An antibody Fv against a phage head-tail connector protein

The site on this head-tail connector protein, from an uncultured Bifidobacterium, posed a problem of mixed chemistry. Phenylalanines and a methionine lay among acidic side chains and exposed loop backbone, so a binder had to cover nonpolar surface without stranding polar groups. All structures and binding effects here were computed rather than measured.

Target: MASDSILLSIKSMLGIDADMNAFDFEIIQHVNAAFTTIHQLGVGPIEGFSITNENDDWSDFSSDPRLVNLARSYIYKKVRLAFDPPTNSFLNTSIENQIKEDEFRLNMYGEGAFDG

Starting Fv: VH: QVQLPESGPRLVKPSETLSLTCSVSGESINRRFTSWTWIRQHPGKGLEWIGNIYTAENTRYSPSLKTRLTISIDTSKNQFYLRLNSATAADTAVYYCARIQFERIDGRLTSPSLDVWGQGTTVTVSS VL: DIVMTQSPLSLPVTPGEPASISCRSSQSVLHSDGEFHQDWYLQKPGQSPQLLIYLASKRASGVPDRFSGSGSGTYFTLKISRVEAEDVGVYYCMQSLHSTYTFGQGTKVEIK

Computed backbone of the complex, before any changes:
């Protein structure tokens, strides 16, 4: 399975290049808070999941690309609101609504709705 | 207008701890896409980077000072601090605090620069 | 660690004439954003350093246009097209790649 960095993919979505590491510590804290929520929704490894650095890959979290896609989008939105929220209140509300929808879908995944 | 006055004892005895305060005025120390640094300048010498502190309280230290160095932040007082243990005469310098400013260019976060400096405070390590 | 090496270390100048200072880094300071993370600072006598040039070539706010920066990779130049008496002081190059900072040794510019 090809390596695909969780930290670097979230940084790219935030507009932060891979070798701009000034905010990595803070971003990792927010990513891990989002993984805690994912775990509380019954999704991912039984003991929970967290990252430490750029070498922690999506394949370490899950081999299911449907879950990886959902988690990546959800984690980005959670990190965006915590780390660099938009100044536009309509965009903030839109992201918050999308987060609620993602959490619903994650909960459905955890209950087996996606596995068939 | 942002100002960064440094304060602390001007004379430190050898083996004691050098302690300085940088007070941030004119903006919040938590302002997004900034961070804070200490720089020093030995008599008749050039600038030497000491270390940085970020809003999540993580730090980066110069390797030559790392074992003796602590930089900390108190957001409620809008201040950040330098502690350098086991001071020697080699630590005699003018100490500056400075703001590290990151900019977005075309939506990408780019190069930090030291865009605001304190006036500097002279610390002498002597018996 | 990226080492920044300036040349010359002492530069006597005559007002009205051009001046040039070079800086070499021990490795490339090119960031993935496509920019060179290299700055120039001036410390006038008795003052704190001030930012002159950032990203190798961009002038900081309030810096006169007689100051220009250029370079790429590992070699950078600060030019003063016509030196004025107020330009005396020590010029430092600096790199900021990877959120660490290394300064060159400084170039002392003074009226001869």
């Amino acid at each position: 399975m090809a390596s695909d960095s969780i930290l670097l993919s979230i940084k790219s979505m935030l507009g932060i290049d891979a070798d701009m590491n000034a905010f990595d510590f803070e971003i990792i804290q927010h990513v891990n808070a989002a993984f805690t929520t994912i775990h509380q929704l019954g999704v991912g490894p039984i003991e929970g999941f967290s990252i430490t650095n750029e070498n922690d890959d999506w394949s370490d979290f899950s081999s299911d690309p449907r879950l990886v896609n959902l988690a990546r989008s959800y984690i980005y939105k959670k990190v965006r609101l915590a780390f660099d929220p938009p100044t536009n209140s309509f965009l903030n509300t839109s992201i918050e609504n999308q987060i609620k929808e993602d959490e619903f879908r994650l909960n459905m995944y955890g209950e087996g709705a996606f596995d068939g | 207008q942002v100002q960064l006055p440094e304060s602390g004892p001007r004379l430190v005895k050898p083996s004691e701890t050098l302690s300085l305060t940088c007070s941030v005025s004119g903006e919040s120390i938590n302002r997004r896409f900034t961070s804070w640094t200490w720089i020093r300048q030995h008599p008749g010498k050039g600038l030497e980077w000491i270390g940085n502190i970020y809003t999540a309280e993580n730090t980066r230290y110069s390797p030559s000072l790392k074992t003796r160095l602590t930089i900390s932040i108190d957001t409620s007082k809008n201040q950040f601090y330098l502690r350098l243990n086991s001071a020697t005469a080699a630590d005699t310098a003018v100490y500056y605090c400075a703001r590290i400013q990151f900019e977005r260019i075309d939506g990408r976060l780019t190069s930090p620069s030291l865009d605001v400096w304190g006036q500097g405070t002279t610390v002498t390590v002597s018996s | 660690d990226i080492v920044m090496t300036q040349s010359p270390l002492s530069l006597p100048v005559t007002p009205g004439e051009p001046a040039s200072i070079s800086c070499r880094s021990s490795q490339s300071v090119l960031h993935s954003d496509g920019e060179f993370h290299q700055d120039w600072y001036l410390q006038k006598p008795g003052q704190s350093p001030q930012l002159l040039i950032y990203l190798a070539s961009k002038r900081a706010s309030g810096v006169p246009d007689r100051f220009s920066g250029s370079g790429s990779g590992t070699y950078f130049t600060l030019k003063i097209s016509r030196v004025e008496a107020e330009d005396v002081g020590v010029y430092y190059c600096m790199q900021s790649l990877h959120s660490t900072y290394t300064f060159g040794q400084g170039t002392k510019v003074e009226i001869k």

Numbering is sequential along each chain, not a standard antibody scheme. Binder residues are marked heavy-chain or light-chain, and unmarked residues are the target's.

At the start, the heavy-chain loops covered F23, F25 and F83, with arginines paired to D17, E26 and D84, while light-chain CDR-L1 met D17 and D19. Each design was built on the incumbent, the best so far, and compared with it.

1. Heavy-chain Y54L, A56F and R60L with light-chain S32K were likely, relative to the starting design, to be strongly detrimental to binding. In CDR-H2, heavy-chain Y54 had lain against A22, heavy-chain A56 against F25 and E26, and heavy-chain R60 had hydrogen-bonded to N21. Light-chain S32 had bonded to D19. No reliable pose emerged, so the cause was unresolved.

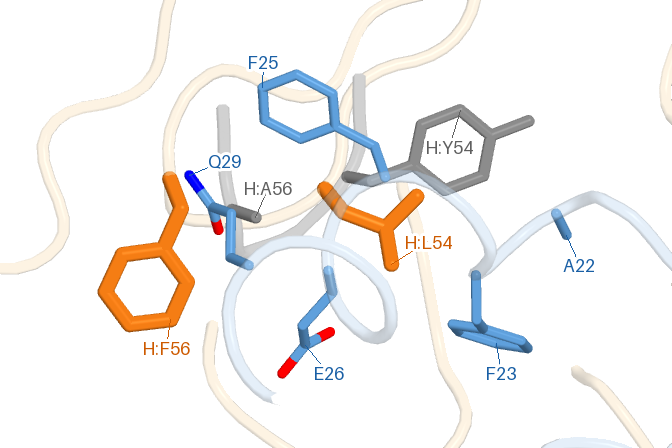
Heavy-chain A56F and Y54L laid onto the earlier pose near A22, F25 and E26, with old side chains gray, new ones orange and target residues blue. Throughout, dashed lines are the polar contacts of just the one model drawn; the text goes by what most predictions agree on, which may be fewer bonds.

2. Modeling suggested that, upon heavy-chain R108Q and L109F with light-chain H37N and S99G, the binder lost affinity. In CDR-H3, heavy-chain R108 had paired with D17, and heavy-chain L109 had bonded backbone to backbone with G15 while resting on I16 and F23. The light-chain positions had been marginal. The complex could not be placed confidently.

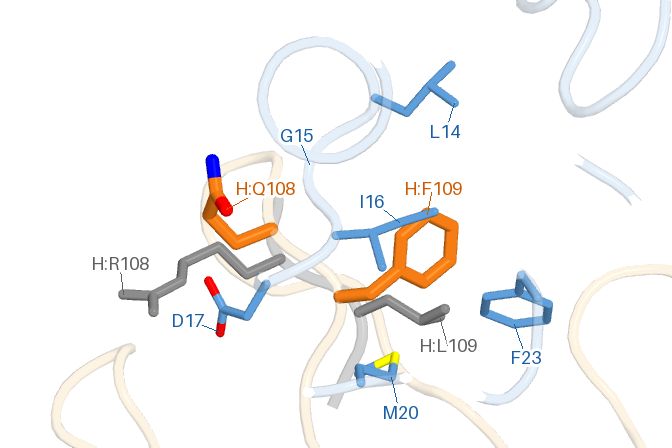
Heavy-chain L109F and R108Q near G15, I16, D17 and F23.

3. Introduced into the binder, heavy-chain T55R gave an improved predicted affinity. The CDR-H2 threonine had only grazed E26, whereas arginine lay along it, formed a salt bridge and reached the F83 backbone. Heavy-chain R32 gave up that backbone for D84 and the P85 backbone. Length and positive charge evidently suited this acidic spot, and the design became the incumbent.

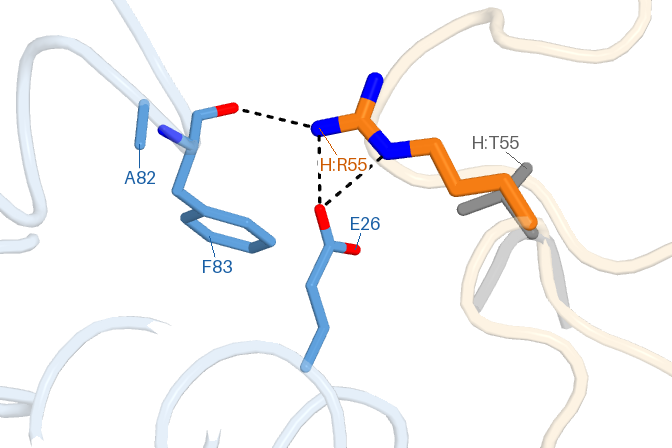
Heavy-chain T55R with E26, A82 and F83.

4. Heavy-chain F33I, Y54A and N58Y with light-chain H31T were assessed together. The predicted verdict was a large loss. Heavy-chain F33 had covered F23, F83 and D84, heavy-chain Y54 had covered A22 and F23, and heavy-chain N58 had met F25. Light-chain H31 had engaged D19 and M20. Removing both aromatic rings may have uncovered the nonpolar patch, but there was no dependable pose to check.

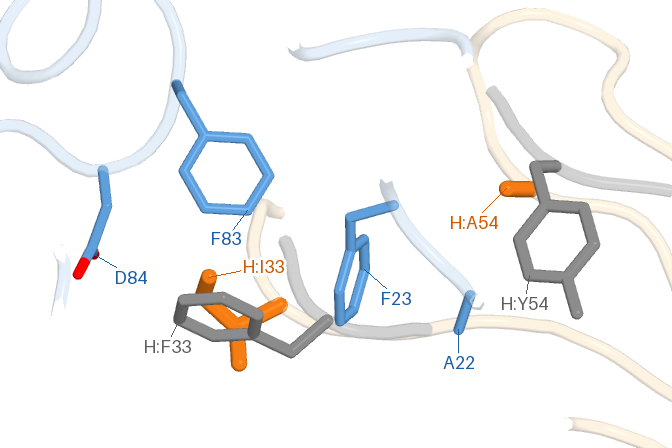
Heavy-chain F33I and Y54A near A22, F23, F83 and D84.

5. Heavy-chain F102Y with light-chain D33S was likely to benefit binding. The CDR-H3 tyrosine kept the phenylalanine's contacts with M20, A22 and F23, and the serine, like the aspartate, only brushed D17. Removing a negative charge beside D17 plausibly helped, though neither mutation was tested alone. Both were carried forward.

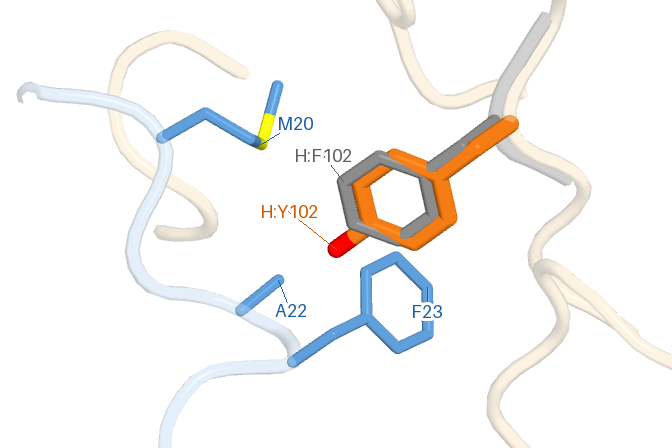
Heavy-chain F102Y with M20, A22 and F23.

6. Upon heavy-chain G107Y, the modeled binder lost affinity. The ring made no more of G15 than glycine had, while heavy-chain R32 slipped off P85 and heavy-chain Y54 off F23. CDR-H3 may have needed glycine's flexibility here.

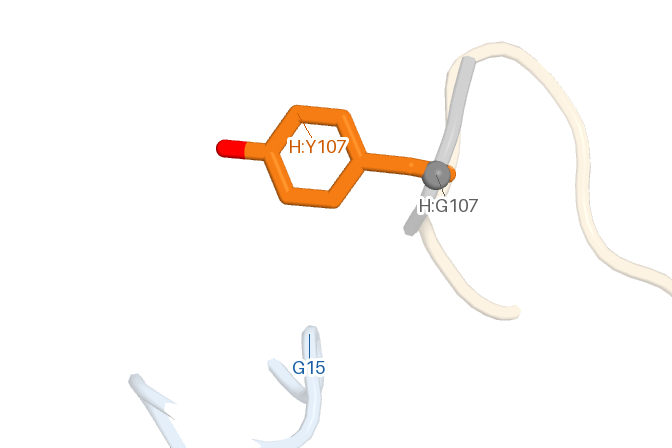
Heavy-chain G107Y beside G15.

7. Heavy-chain Y54D, N58I and R108Y with light-chain H98R gave a severely compromised predicted affinity. They replaced residues contacting A22 and F23, F25, D17 and, faintly, D19, respectively. A carboxylate should be a poor neighbor for F23, but without a credible pose that remained conjecture.

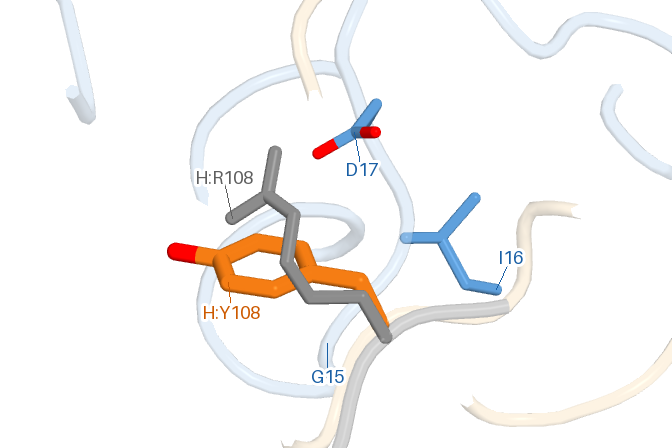
Heavy-chain R108Y near G15, I16 and D17.

8. Heavy-chain A56V, R60D and R108I with light-chain H31S were assessed next. The predicted verdict was a gain, and all were kept. Valine put more nonpolar bulk against F25 and E26. The aspartate abandoned N21, and isoleucine traded the D17 salt bridge for packing on G15 and D17. D17 instead took hydrogen bonds from light-chain S31 and S33 and the heavy-chain L109 backbone. Neither arginine was therefore indispensable, although no single mutation could be credited.

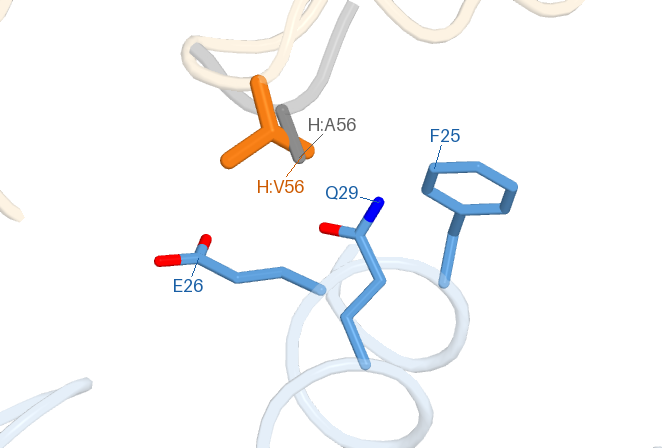
Heavy-chain A56V with F25, E26 and Q29.

9. Light-chain S31N was likely neutral for binding, and the incumbent stayed. Asparagine rested on D17 and D19 in place of serine's hydrogen bond to D17, while light-chain S32 switched its bond from D17 to D19. The loop seemed able to redistribute its donors between the aspartates at little cost.

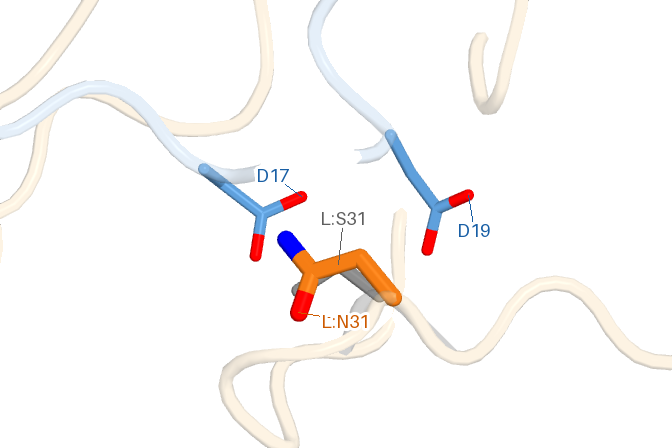
Light-chain S31N with D17 and D19.

10. Modeling suggested that, upon heavy-chain T34V and S113G with light-chain H37R and S96N, the binder gained affinity. The CDR-L1 arginine turned a glancing contact with D17 into a salt bridge, the most obvious explanation, though not an isolated one. Valine just reached F23, and the other two positions stayed off the target. Heavy-chain R32 moved from D84 to the backbone of A82 and F83. This became the incumbent.

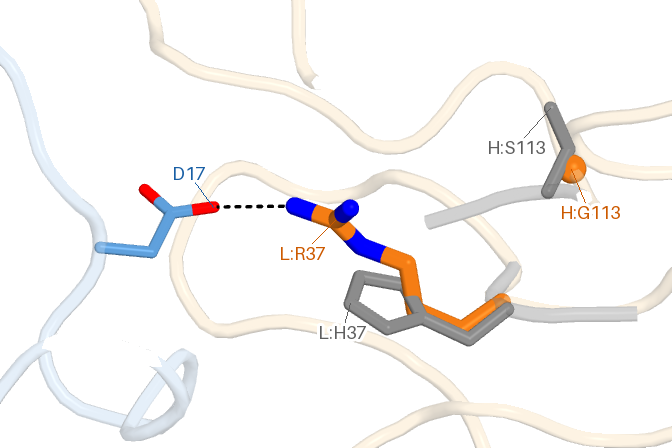
Light-chain H37R and heavy-chain S113G, with the target's D17.

11. Introduced alone, light-chain S32T left the predicted affinity about the same and was not adopted. Threonine kept the backbone bond to D19 and exchanged a bond to the A18 backbone for another to D19, plus packing on D17. Either small hydroxyl residue apparently served.

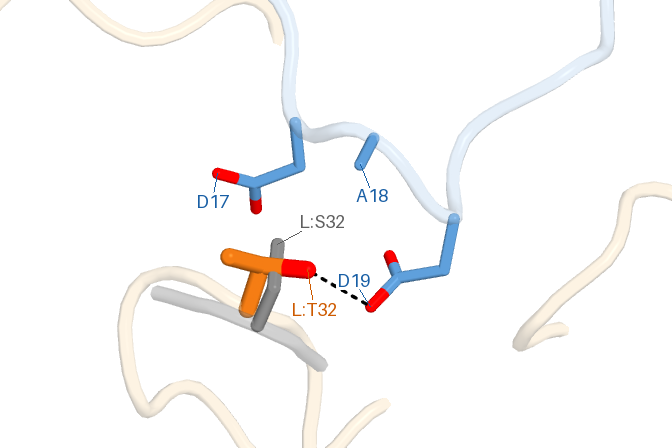
Light-chain S32T with D17, A18 and D19.

12. Heavy-chain R32K, V34T and N58M with light-chain L97P were assessed together. The predicted verdict was a large loss. In CDR-H1, lysine paired with D84 but lost arginine's bonds to the A82 and F83 backbone, perhaps because an amine cannot span carbonyls as a guanidinium can. Threonine left F23, methionine still met F25, and proline withdrew from D19, as did neighboring light-chain H98. Any of these could have contributed.

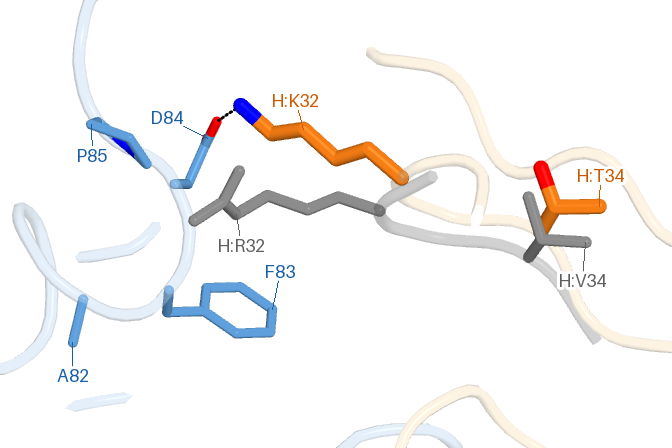
Heavy-chain R32K and V34T near A82, F83, D84 and P85.

13. Heavy-chain V56G was likely detrimental to binding. Valine had packed against F25 and E26, whereas glycine scarcely reached F25. Contacts with A82, F23 and M20 also lapsed elsewhere, suggesting that this small side chain helped seat the wider interface.

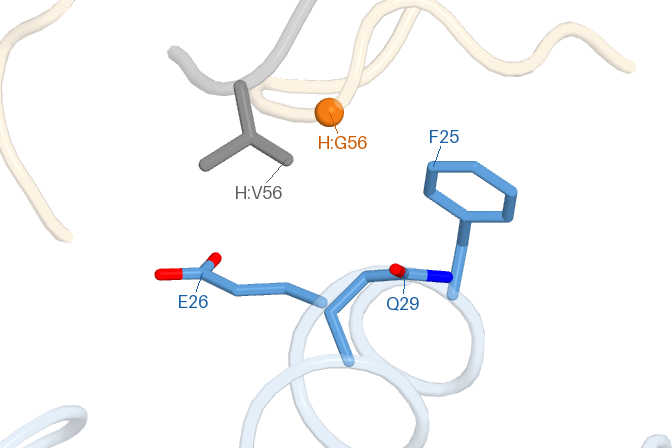
Heavy-chain V56G with F25, E26 and Q29.

14. Upon heavy-chain Y102W with light-chain L30T, the modeled binder lost affinity. Tryptophan covered the same M20, A22 and F23 as tyrosine, and the light-chain position stayed peripheral to D19. Light-chain S99 came off A22, but the contacts did not clearly explain the loss.

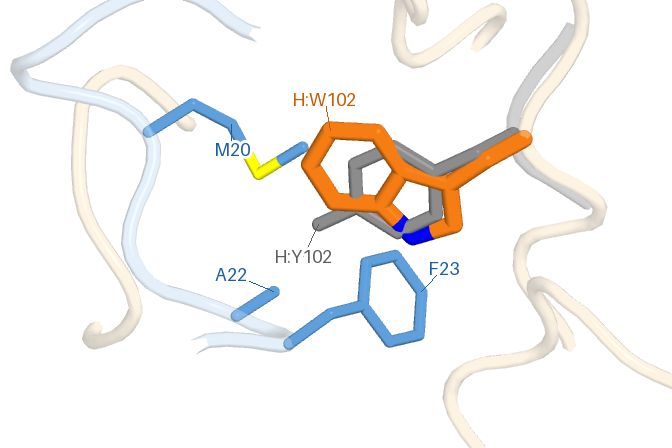
Heavy-chain Y102W with M20, A22 and F23.

15. Heavy-chain P112L with light-chain S32T, K58S and L97H gave an improved predicted affinity, and all were kept. Threonine bonded to D17 and D19, histidine loosened leucine's contact with D19, and the other two made no lasting target contact. Heavy-chain L109 gained F83, and light-chain R37 gained the D19 backbone. Since the threonine alone had been neutral, the gain probably needed the other mutations, perhaps through loop positioning.

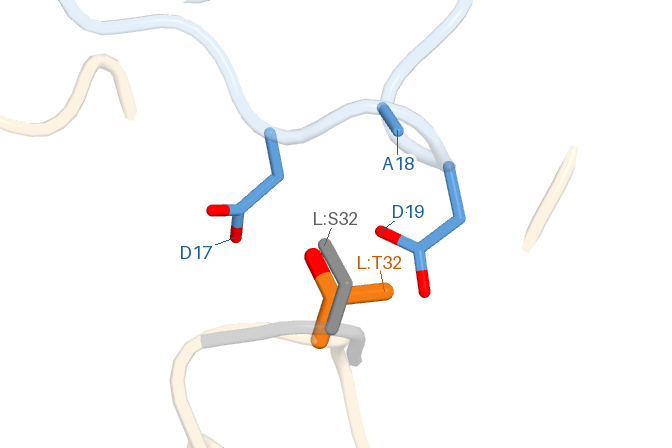
Light-chain S32T beside D17, A18 and D19.

16. Heavy-chain F33L, V34M and L109F with light-chain T32S were assessed together. The predicted verdict was a large loss. Leucine shifted from the phenylalanine's F83 and D84 to F23, and methionine made no stable contact. Heavy-chain F109 kept its G15 bond but lost M20 and F23, and serine dropped the bond to D17. Heavy-chain R104 also came near the like-charged R80. The nonpolar patch seemed to need a particular shape as well as hydrophobicity.

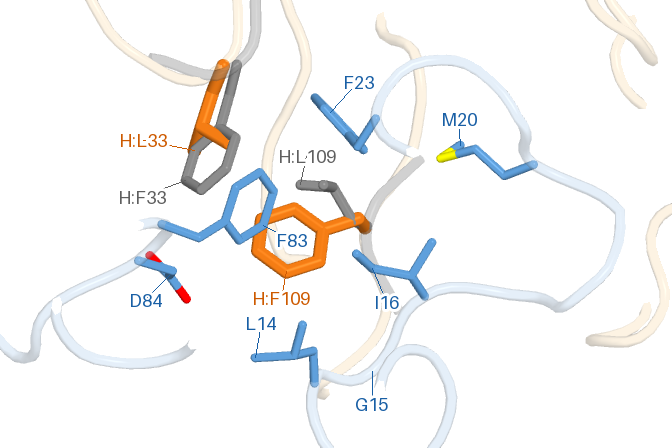
Heavy-chain L109F and F33L near I16, M20, F23, F83 and D84.

Design 15 was the best overall, with a confidently modeled interface and predicted binding far better than at the start.

Final Fv: VH: QVQLPESGPRLVKPSETLSLTCSVSGESINRRFVSWTWIRQHPGKGLEWIGNIYRVENTDYSPSLKTRLTISIDTSKNQFYLRLNSATAADTAVYYCARIQYERIDGILTSLGLDVWGQGTTVTVSS VL: DIVMTQSPLSLPVTPGEPASISCRSSQSVLSTSGEFRQDWYLQKPGQSPQLLIYLASSRASGVPDRFSGSGSGTYFTLKISRVEAEDVGVYYCMQNHHSTYTFGQGTKVEIK

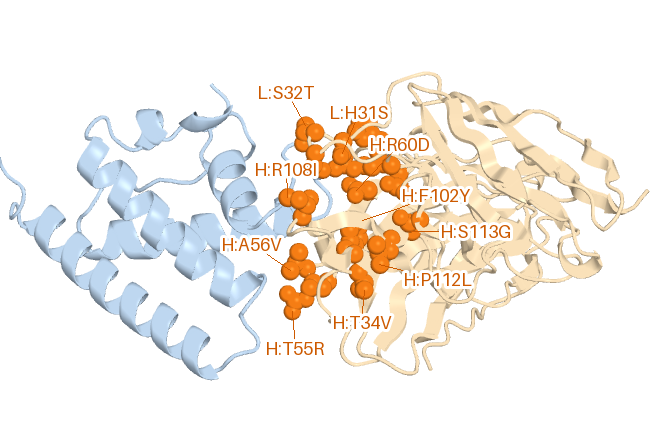
The final complex, with the target pale blue, the binder pale orange and side chains that differ from the start as orange spheres.

The predictions favored a fitted nonpolar center: leucine at heavy-chain 109 against I16, M20, F23 and F83, aromatic rings at heavy-chain 33, 54 and 102, and a small hydrophobe at heavy-chain 56 against F25. Around it they favored arginines, at heavy-chain 55 for E26, heavy-chain 32 for the A82 and F83 backbone, heavy-chain 104 for D84 and light-chain 37 for D17 and D19. Small hydroxyl residues at light-chain 31 to 33 suited the same aspartate loop.

They disfavored glycine at heavy-chain 56 and tyrosine at heavy-chain 107. On weaker evidence from combined mutations, they also argued against lysine at heavy-chain 32, larger rings at heavy-chain 102 or 109, loss of the rings at heavy-chain 33 or 54, and aspartate at light-chain 33.